# Mutating a minibinder against adenosylmethionine decarboxylase

Target sequence: MNGLHLTADLYDCAADALLVDVALLTRLCHDRVAACGLQAVADCWHRFPDGPIGPGGMTGVVLLAESHLAIHTWPERGGVTLDVYVCNFGGDNSARAEALLQSLLQAFAPARQQIQRLQRGLEESA

Starting binder: DRWAEQRENLEGLPEELRELYEAAAAGDGEAIDRRFERLLRRQGIRSESARRRLRAKKARLRRVEDPERAVELLRRMAEVVREVQ

Backbone model:
Amino acid sequence: MNGLHLTADLYDCAADALLVDVALLTRLCHDRVAACGLQAVADCWHRFPDGPIGPGGMTGVVLLAESHLAIHTWPERGGVTLDVYVCNFGGDNSARAEALLQSLLQAFAPARQQIQRLQRGLEESA
Amino acid sequence: DRWAEQRENLEGLPEELRELYEAAAAGDGEAIDRRFERLLRRQGIRSESARRRLRAKKARLRRVEDPERAVELLRRMAEVVREVQ
């Protein structure tokens, strides 16, 4: 049982509405998950209170049939931290996870990004 | 003065945004905050969504050290202002 865990740190994102509007971000995530052939089964979102410097960020998770998408926004930095984790039991979910990551990168339009790819999962017993 | 070199790139922007640039050039966060609230009032920005987007950009402006980046932020603020006019 193998999984692919993608992480992305996004800097100076041009798509500023996505960083402060939880309804817009939620709809984007569900649309892009579906477009990539992954199935969202639930989500949970929280918007942090606005502070003296600016609006609070947001954190959320979209539960997928095969794992999750997690996102945190940092409006005061124009930043996003996110991760996509999928398990490969009975399908090519690694390609779908990569497509989802690329779709989200396109939507946030960061000036710079740092991505990591990790192999994870429970090894099959011999 | 790198900040002075970029001033011509603000031509055509609302006065309040040019004043924000000068506050940012001075490194004066309190002035940035005051000029920003003046922008919201003088431009009649009532949309909560627009106000949140603009406040996020103001927070980024307070952290910027690069005048070219500051100009970019101010141009994007002007776009939000125009959208709600």
């Amino acid at each position: 049982m193998n999984g692919l865990h993608l992480t992305a740190d996004l800097y100076d994102c041009a798509a500023d509405a996505l960083l402060v509007d939880v309804a817009l971000l939620t709809r984007l995530c569900h649309d892009r998950v579906a477009a990539c052939g992954l199935q969202a089964v639930a989500d949970c979102w929280h918007r942090f209170p606005d502070g003296p410097i600016g609006p609070g960020g947001m954190t959320g998770v979209v539960l997928l049939a095969e794992s999750h998408l997690a996102i945190h926004t940092w409006p005061e930095r124009g930043g996003v931290t996110l991760d996509v984790y999928v398990c490969n039991f009975g399908g090519d979910n690694s390609a779908r996870a990569e497509a989802l990551l690329q779709s989200l990168l396109q939507a946030f339009a960061p000036a710079r990004q740092q991505i990591q790819r990790l192999q994870r999962g429970l090894e099959e017993s011999a | 003065d790198r900040w002075a070199e970029q001033r011509e790139n603000l031509e055509g922007l609302p006065e309040e945004l040019r004043e924000l640039y000068e506050a940012a050039a001075a490194g004066d966060g309190e002035a940035i905050d005051r000029r920003f609230e003046r922008l919201l009032r003088r431009q009649g920005i009532r949309s909560e969504s627009a106000r949140r987007r603009l406040r996020a950009k103001k927070a980024r402006l307070r952290r910027v050290e690069d005048p070219e980046r500051a100009v970019e932020l101010l141009r994007r603020m002007a776009e939000v202002v125009r959208e709600v006019q």

All structures and binding effects here, however plausible, are computed predictions rather than measurements.

## 1. Arg62Trp and Arg63Glu

On binder helix 4, Arg63 lies against target Arg77, while Arg62 has no lasting partner. What do Arg62Trp and Arg63Glu do?

Prediction: Binding is expected to stay about the same, so the starting design remains the incumbent, or best so far. Despite its opposite charge, Glu63 does not pair with target Arg77, and Trp62 finds no partner.

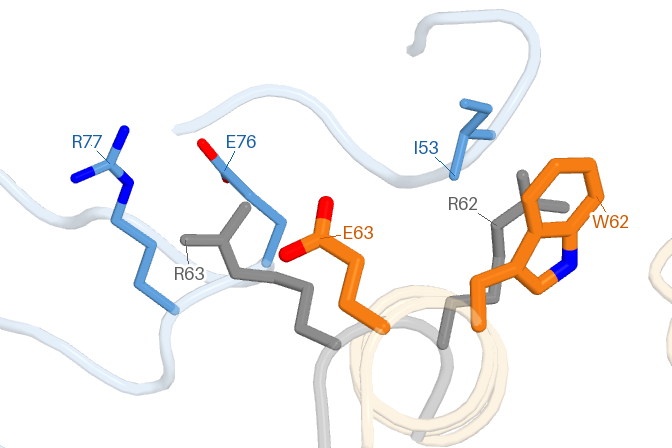
Arg63Glu and Arg62Trp near target Ile53, Glu76 and Arg77, with old side chains gray, new ones orange and target residues blue. In every panel, a dashed line is a polar contact in that particular model; the text follows the consensus of the predictions, so the two can differ.

## 2. Arg52Glu and Arg53His

Helix 4 residues Arg52 and Arg53 form salt bridges with target Asp50 and Asp16, respectively. How do Arg52Glu and Arg53His fare?

Prediction: They are expected to hurt badly. The mutant cannot be placed reliably on the target, plausibly because both aspartates lose their positive partners.

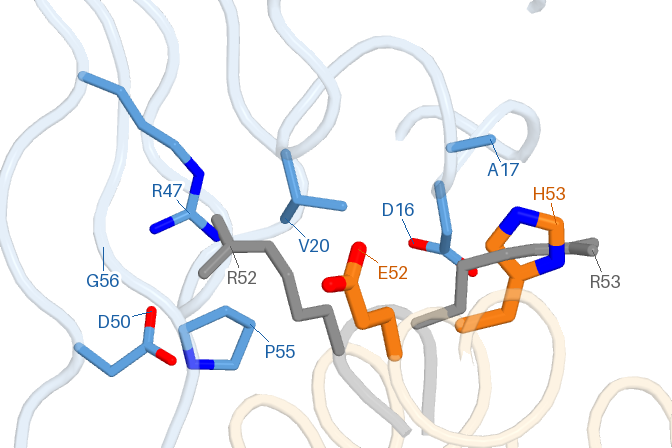
Arg52Glu and Arg53His near target Asp16, Arg47 and Asp50.

## 3. Leu20Ile and Val64Thr

Neither Leu20, on binder helix 2, nor Val64, in a loop, steadily touches the target. Do Leu20Ile and Val64Thr matter?

Prediction: Little change is expected, and the incumbent stays. Both new residues also remain outside the interface.

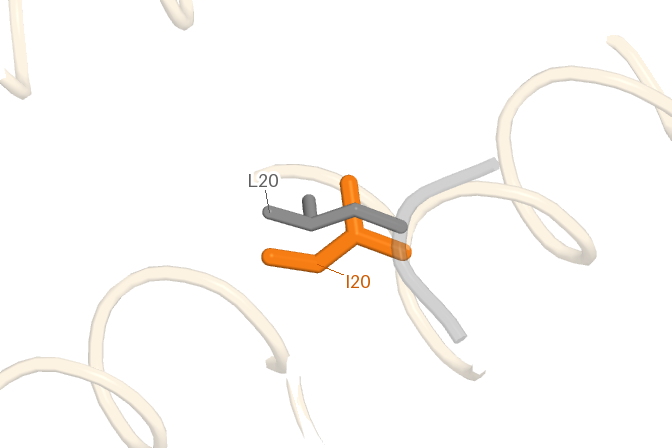
Leu20Ile, with no target residue close enough to draw.

## 4. Arg52Tyr and Arg60Thr

Binder Arg52 pairs with target Asp50. Farther along helix 4, Arg60 pairs with target Asp12 and rests against Arg77 and Gly78. What follows from Arg52Tyr and Arg60Thr?

Prediction: This pair is expected to hurt severely. No dependable binding arrangement emerges. Losing the salt bridges is a likely cause, though the mutations' effects cannot be separated here.

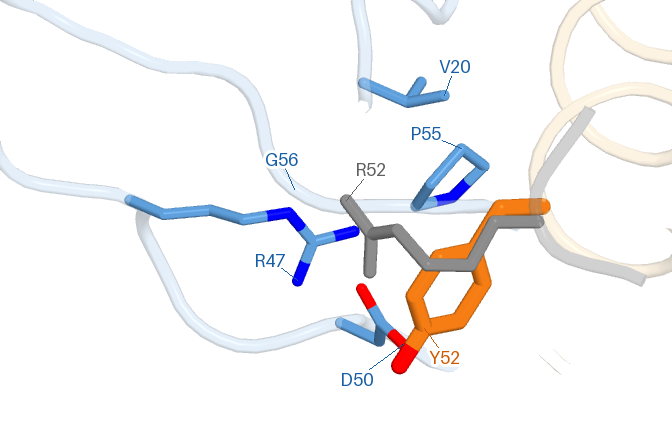
Arg52Tyr near target Val20, Asp50 and Pro55.

## 5. Ser47Asp

Binder loop residue Ser47 makes no lasting target contact. What does Ser47Asp do?

Prediction: It is expected to be roughly neutral and is not kept. The added negative charge finds no partner on the target.

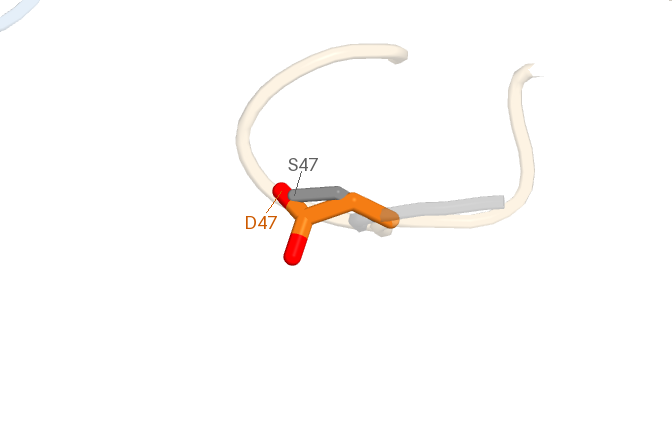
Ser47Asp, with no target residue within drawing range.

## 6. Arg55Leu

Arg55, on helix 4, only grazes the target loop at Ile53, Gly54 and Pro55. How does Arg55Leu fare?

Prediction: It is expected to help, and this mutant becomes the incumbent. Leu55 settles against target Gly54 and Pro55, while binder Arg51 gains a salt bridge to target Asp50. A nonpolar side chain probably suits the proline ring better.

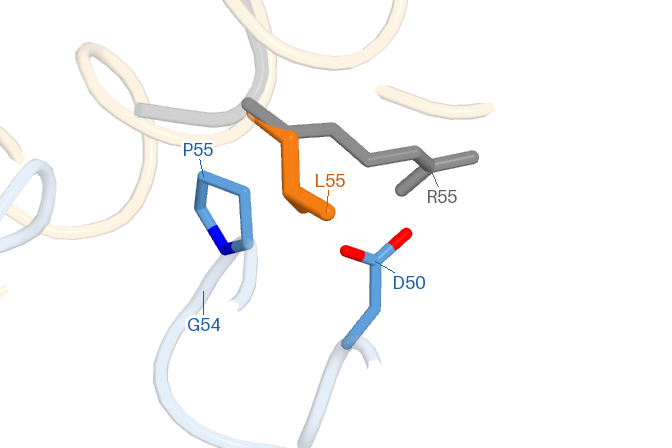
Arg55Leu near target Asp50, Gly54 and Pro55.

## 7. Ser49Tyr and Arg52Ile

Ser49, on helix 4, brushes target Val20 and Asp21. Binder Arg52 pairs with target Asp50 and hydrogen-bonds to the backbone of Val20 and Gly56. What about Ser49Tyr with Arg52Ile?

Prediction: Together they are expected to hurt. Tyr49 hydrogen-bonds to target Asp21, but Ile52 retains only packing against target Val20 and Pro55. The loss of arginine's polar contacts seems to outweigh the gain.

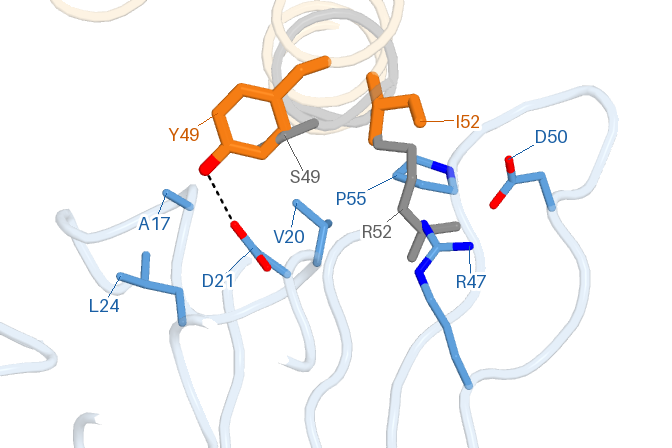
Arg52Ile and Ser49Tyr near target Val20, Asp21 and Asp50.

## 8. Ala59Trp and Val80Tyr

Ala59, on helix 4, touches target Glu76, and Val80, on helix 5, skims target Asp16. What comes of enlarging both with Ala59Trp and Val80Tyr?

Prediction: The mutations are expected to hurt. Trp59 adds packing against target Pro52, Ile53 and Gly54, but binder Arg51 loses its salt bridge, and Arg52 and Arg53 lose some packing. Tryptophan may be too bulky, though Tyr80 could also contribute.

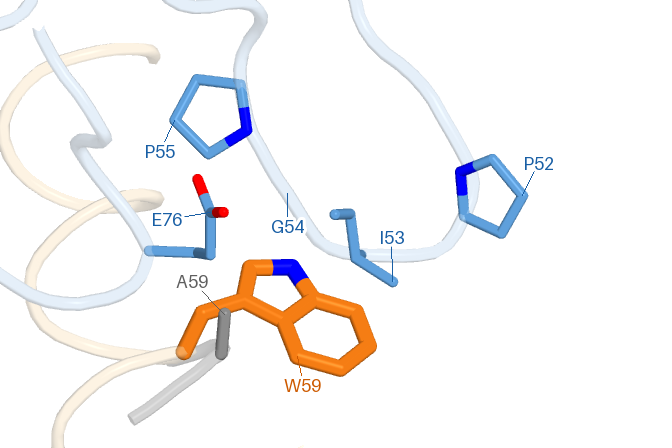
Ala59Trp near target Pro52, Ile53, Gly54 and Glu76.

## 9. Arg52Lys and Arg63Leu

Binder Arg52 bonds to target Asp50 and the backbone of Val20 and Gly56, while binder Arg63 hydrogen-bonds to the backbone of target Glu76. How do Arg52Lys and Arg63Leu compare?

Prediction: They are expected to hurt. Lys52 keeps the salt bridge but not the backbone hydrogen bonds, and Leu63 loses touch with the target. Charge alone may be insufficient at position 52.

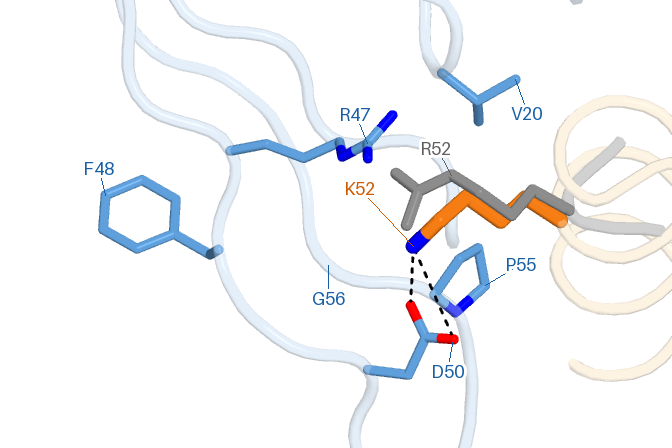
Arg52Lys near target Val20, Asp50 and Gly56.

## 10. Lys57Leu and Val84Ala

Lys57, on helix 4, forms a salt bridge with target Asp16, while Val84, on helix 5, is outside the interface. What do Lys57Leu and Val84Ala do?

Prediction: The pair is expected to help, and both are carried forward. Leu57 lies against target Asp16. Binder Arg60 trades its salt bridge with target Asp12 for a hydrogen bond to the Cys13 backbone. These contacts do not clearly explain the gain, and neither mutation can be credited alone.

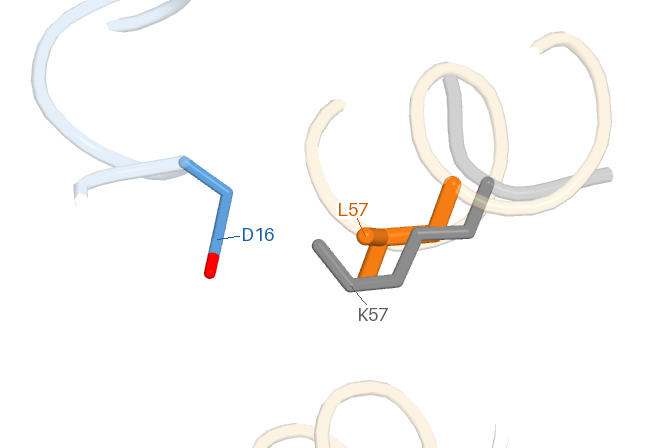
Lys57Leu beside target Asp16.

## 11. Leu55Arg and Ala59Phe

Binder Leu55 rests on target Gly54 and Pro55, and binder Ala59 on target Glu76. What happens with Leu55Arg and Ala59Phe?

Prediction: Expected to help, this combination becomes the incumbent. Phe59 spans target Ile53, Gly54 and Glu76. Arg55 preserves leucine's packing and hydrogen-bonds to the backbone of target Gly51. Since leucine beat arginine earlier, the phenyl ring's fit is the likelier cause, although it is not tested alone.

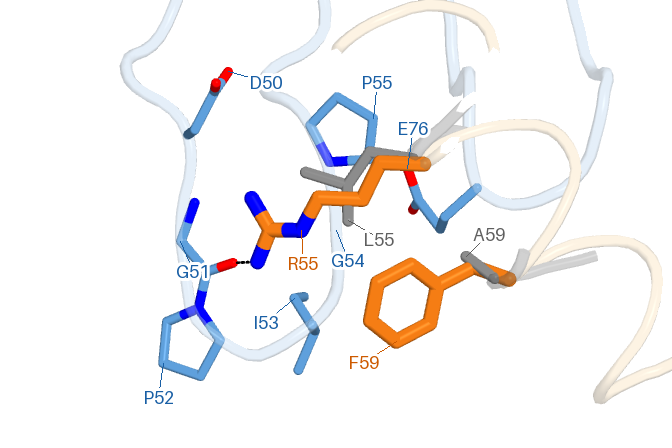
Ala59Phe and Leu55Arg near target Gly51, Ile53, Gly54 and Glu76.

## 12. Arg55Ser and Arg60Met

Binder Arg55 and Arg60 hydrogen-bond to the target backbone at Gly51 and Cys13, respectively. How do Arg55Ser and Arg60Met fare?

Prediction: These mutations are expected to hurt. Ser55 touches only target Pro55, while Met60 meets target Asp12, Arg77 and Gly78. Their packing apparently cannot make up for the lost bonds.

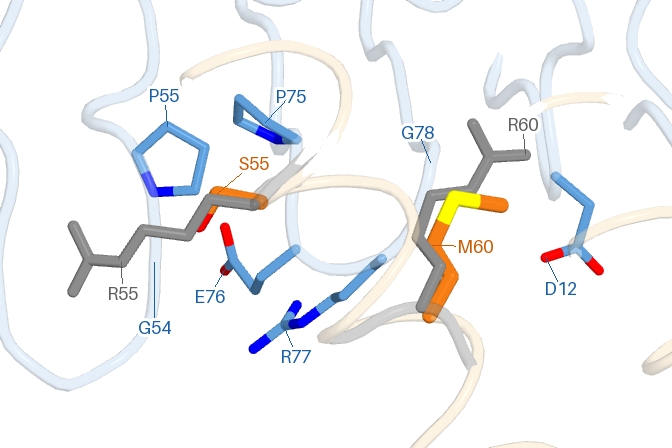
Arg60Met and Arg55Ser near target Asp12, Pro55, Arg77 and Gly78.

## 13. Arg55Met and Glu72Ala

Binder Arg55 contacts target Gly51, Gly54 and Pro55, whereas Glu72, on helix 5, has no regular target partner. What about Arg55Met with Glu72Ala?

Prediction: They are expected to help, and both enter the incumbent. Met55 keeps only the contact with target Pro55, and Ala72 makes none. This fits a nonpolar preference at position 55, though removing a negative charge from a binder facing several acidic residues may also matter.

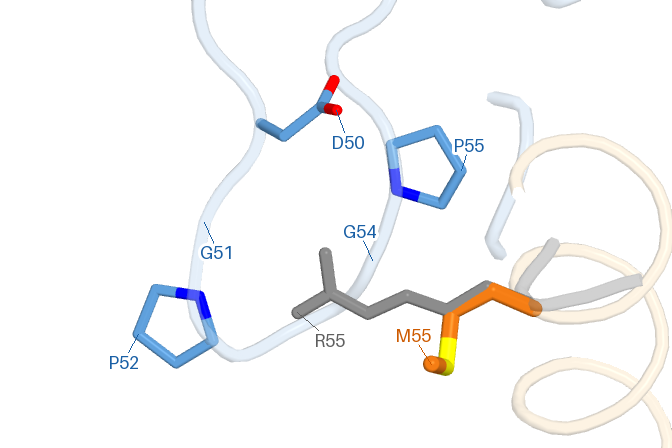
Arg55Met near target Gly51, Gly54 and Pro55.

## 14. Lys58Tyr and Phe59Arg

On helix 4, Lys58 now has no lasting target contact, while Phe59 covers target Ile53, Gly54 and Glu76. What follows from Lys58Tyr and Phe59Arg?

Prediction: The change is expected to hurt. Tyr58 finds no partner. Arg59 hydrogen-bonds to the backbone of target Ile53, but loses Gly54 and forms no salt bridge with Glu76. A phenyl ring probably fits this surface better.

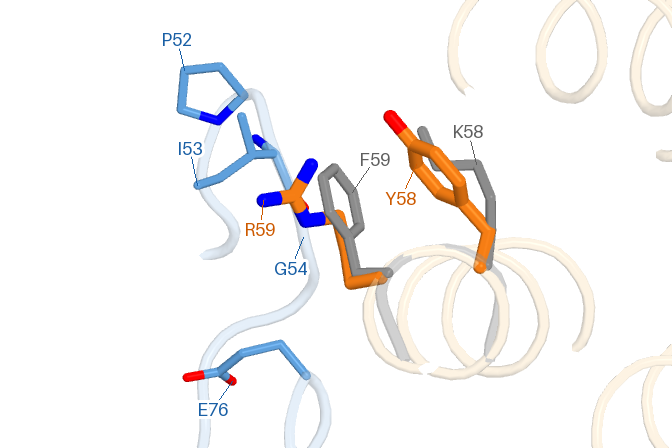
Phe59Arg and Lys58Tyr near target Ile53, Gly54 and Glu76.

## 15. Arg52Tyr

Binder Arg52 bonds to target Asp50 and the Val20 backbone, while lying near the target's positively charged Arg47. What does Arg52Tyr do alone?

Prediction: It is expected to hurt greatly. Tyr52 lies against target Arg47, Asp50 and Pro55, but the salt bridge and hydrogen bond vanish. Those bonds appear to matter much more than any charge repulsion.

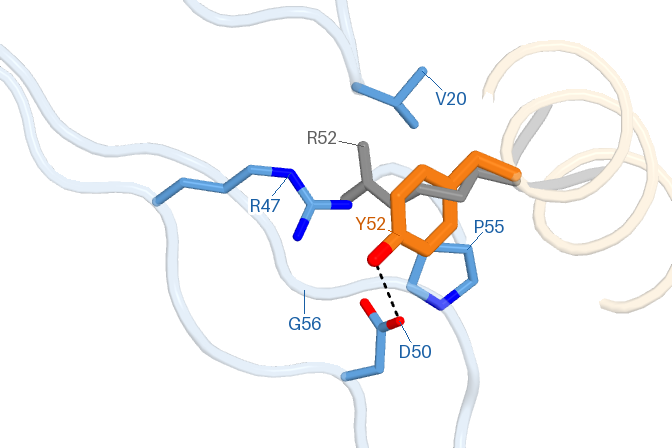
Arg52Tyr near target Val20, Arg47, Asp50 and Pro55.

## 16. Arg60Asn and Arg63Tyr

Binder Arg60 reaches the backbone of target Cys13 and lies along Glu76, Arg77 and Gly78. Binder Arg63 also touches target Arg77. How do Arg60Asn and Arg63Tyr fare?

Prediction: Together they are expected to hurt badly. Asn60 bonds instead to the target backbone at Pro75 and Gly78, and Tyr63 makes only glancing contact. Position 63 tolerated change earlier, so asparagine's short reach is the likelier cause.

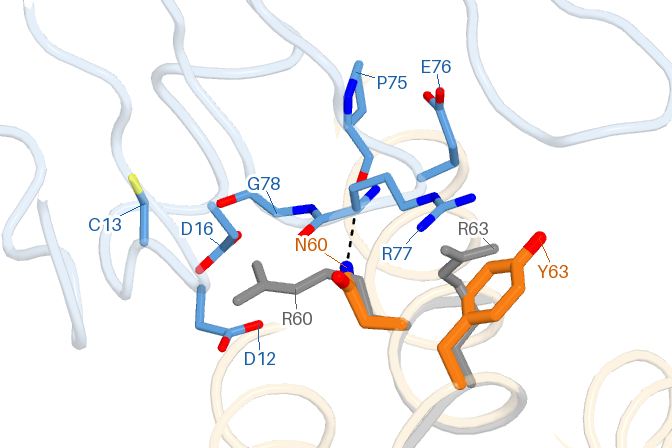
Arg60Asn and Arg63Tyr near target Cys13, Pro75, Arg77 and Gly78.

## 17. Arg52Phe and Arg60Asn

Binder Arg52 pairs with target Asp50, and binder Arg60 bonds to the backbone of target Cys13. What do Arg52Phe and Arg60Asn do?

Prediction: They are expected to hurt severely. The binder adopts a different position, with Phe52 against target Cys44 and Leu63, and Asn60 contacting target His72 and Thr81. This suggests that the arginines help set its placement.

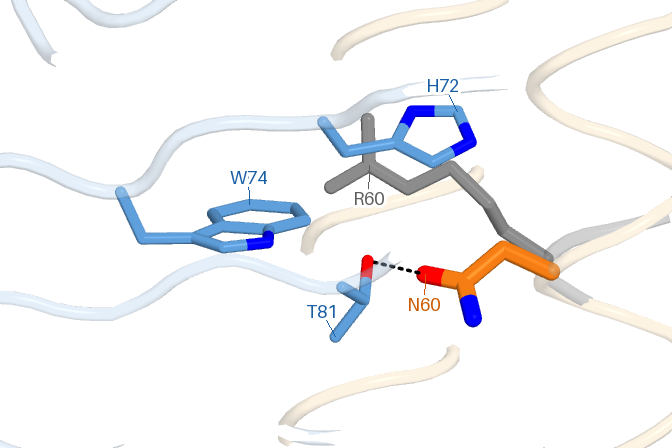
Arg60Asn near target His72, Trp74 and Thr81, with the old binder superimposed on the new pose.

## What the predictions favor

Mutant 13 is the overall best and is predicted to bind far better than the start. It carries Arg55Met, Lys57Leu, Ala59Phe, Glu72Ala and Val84Ala.

Final binder: DRWAEQRENLEGLPEELRELYEAAAAGDGEAIDRRFERLLRRQGIRSESARRRLMALKFRLRRVEDPERAVALLRRMAEVVREAQ

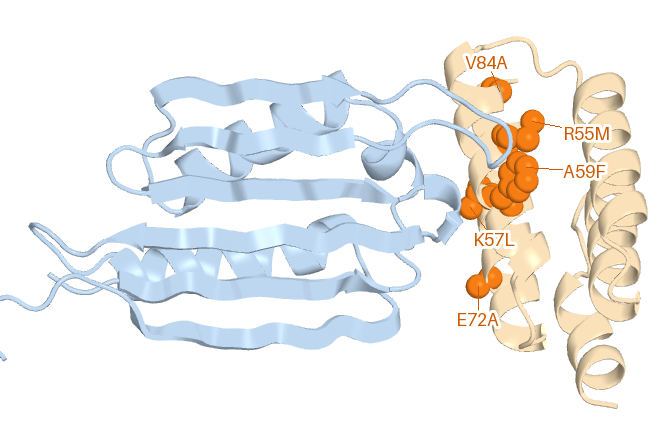
The final complex, with the target pale blue, the binder pale orange and side chains that differ from the start as orange spheres.

Binder helix 4 carries most of the modelled interface. The predictions favor arginine at 52, joining target Asp50 and the Val20 backbone. They also favor arginine at 60, reaching target Cys13, although that position is never mutated alone. Binder Arg53 and Arg76 add salt bridges to target Asp16, as binder Arg69 does to target Asp12.

Between positions 52 and 60, the predictions lean toward nonpolar side chains: leucine or methionine at 55 against target Pro55 and, on evidence from paired mutations, leucine at 57 and phenylalanine at 59. They argue against replacing Arg52, even with lysine, shortening Arg60, or putting tryptophan or arginine at 59.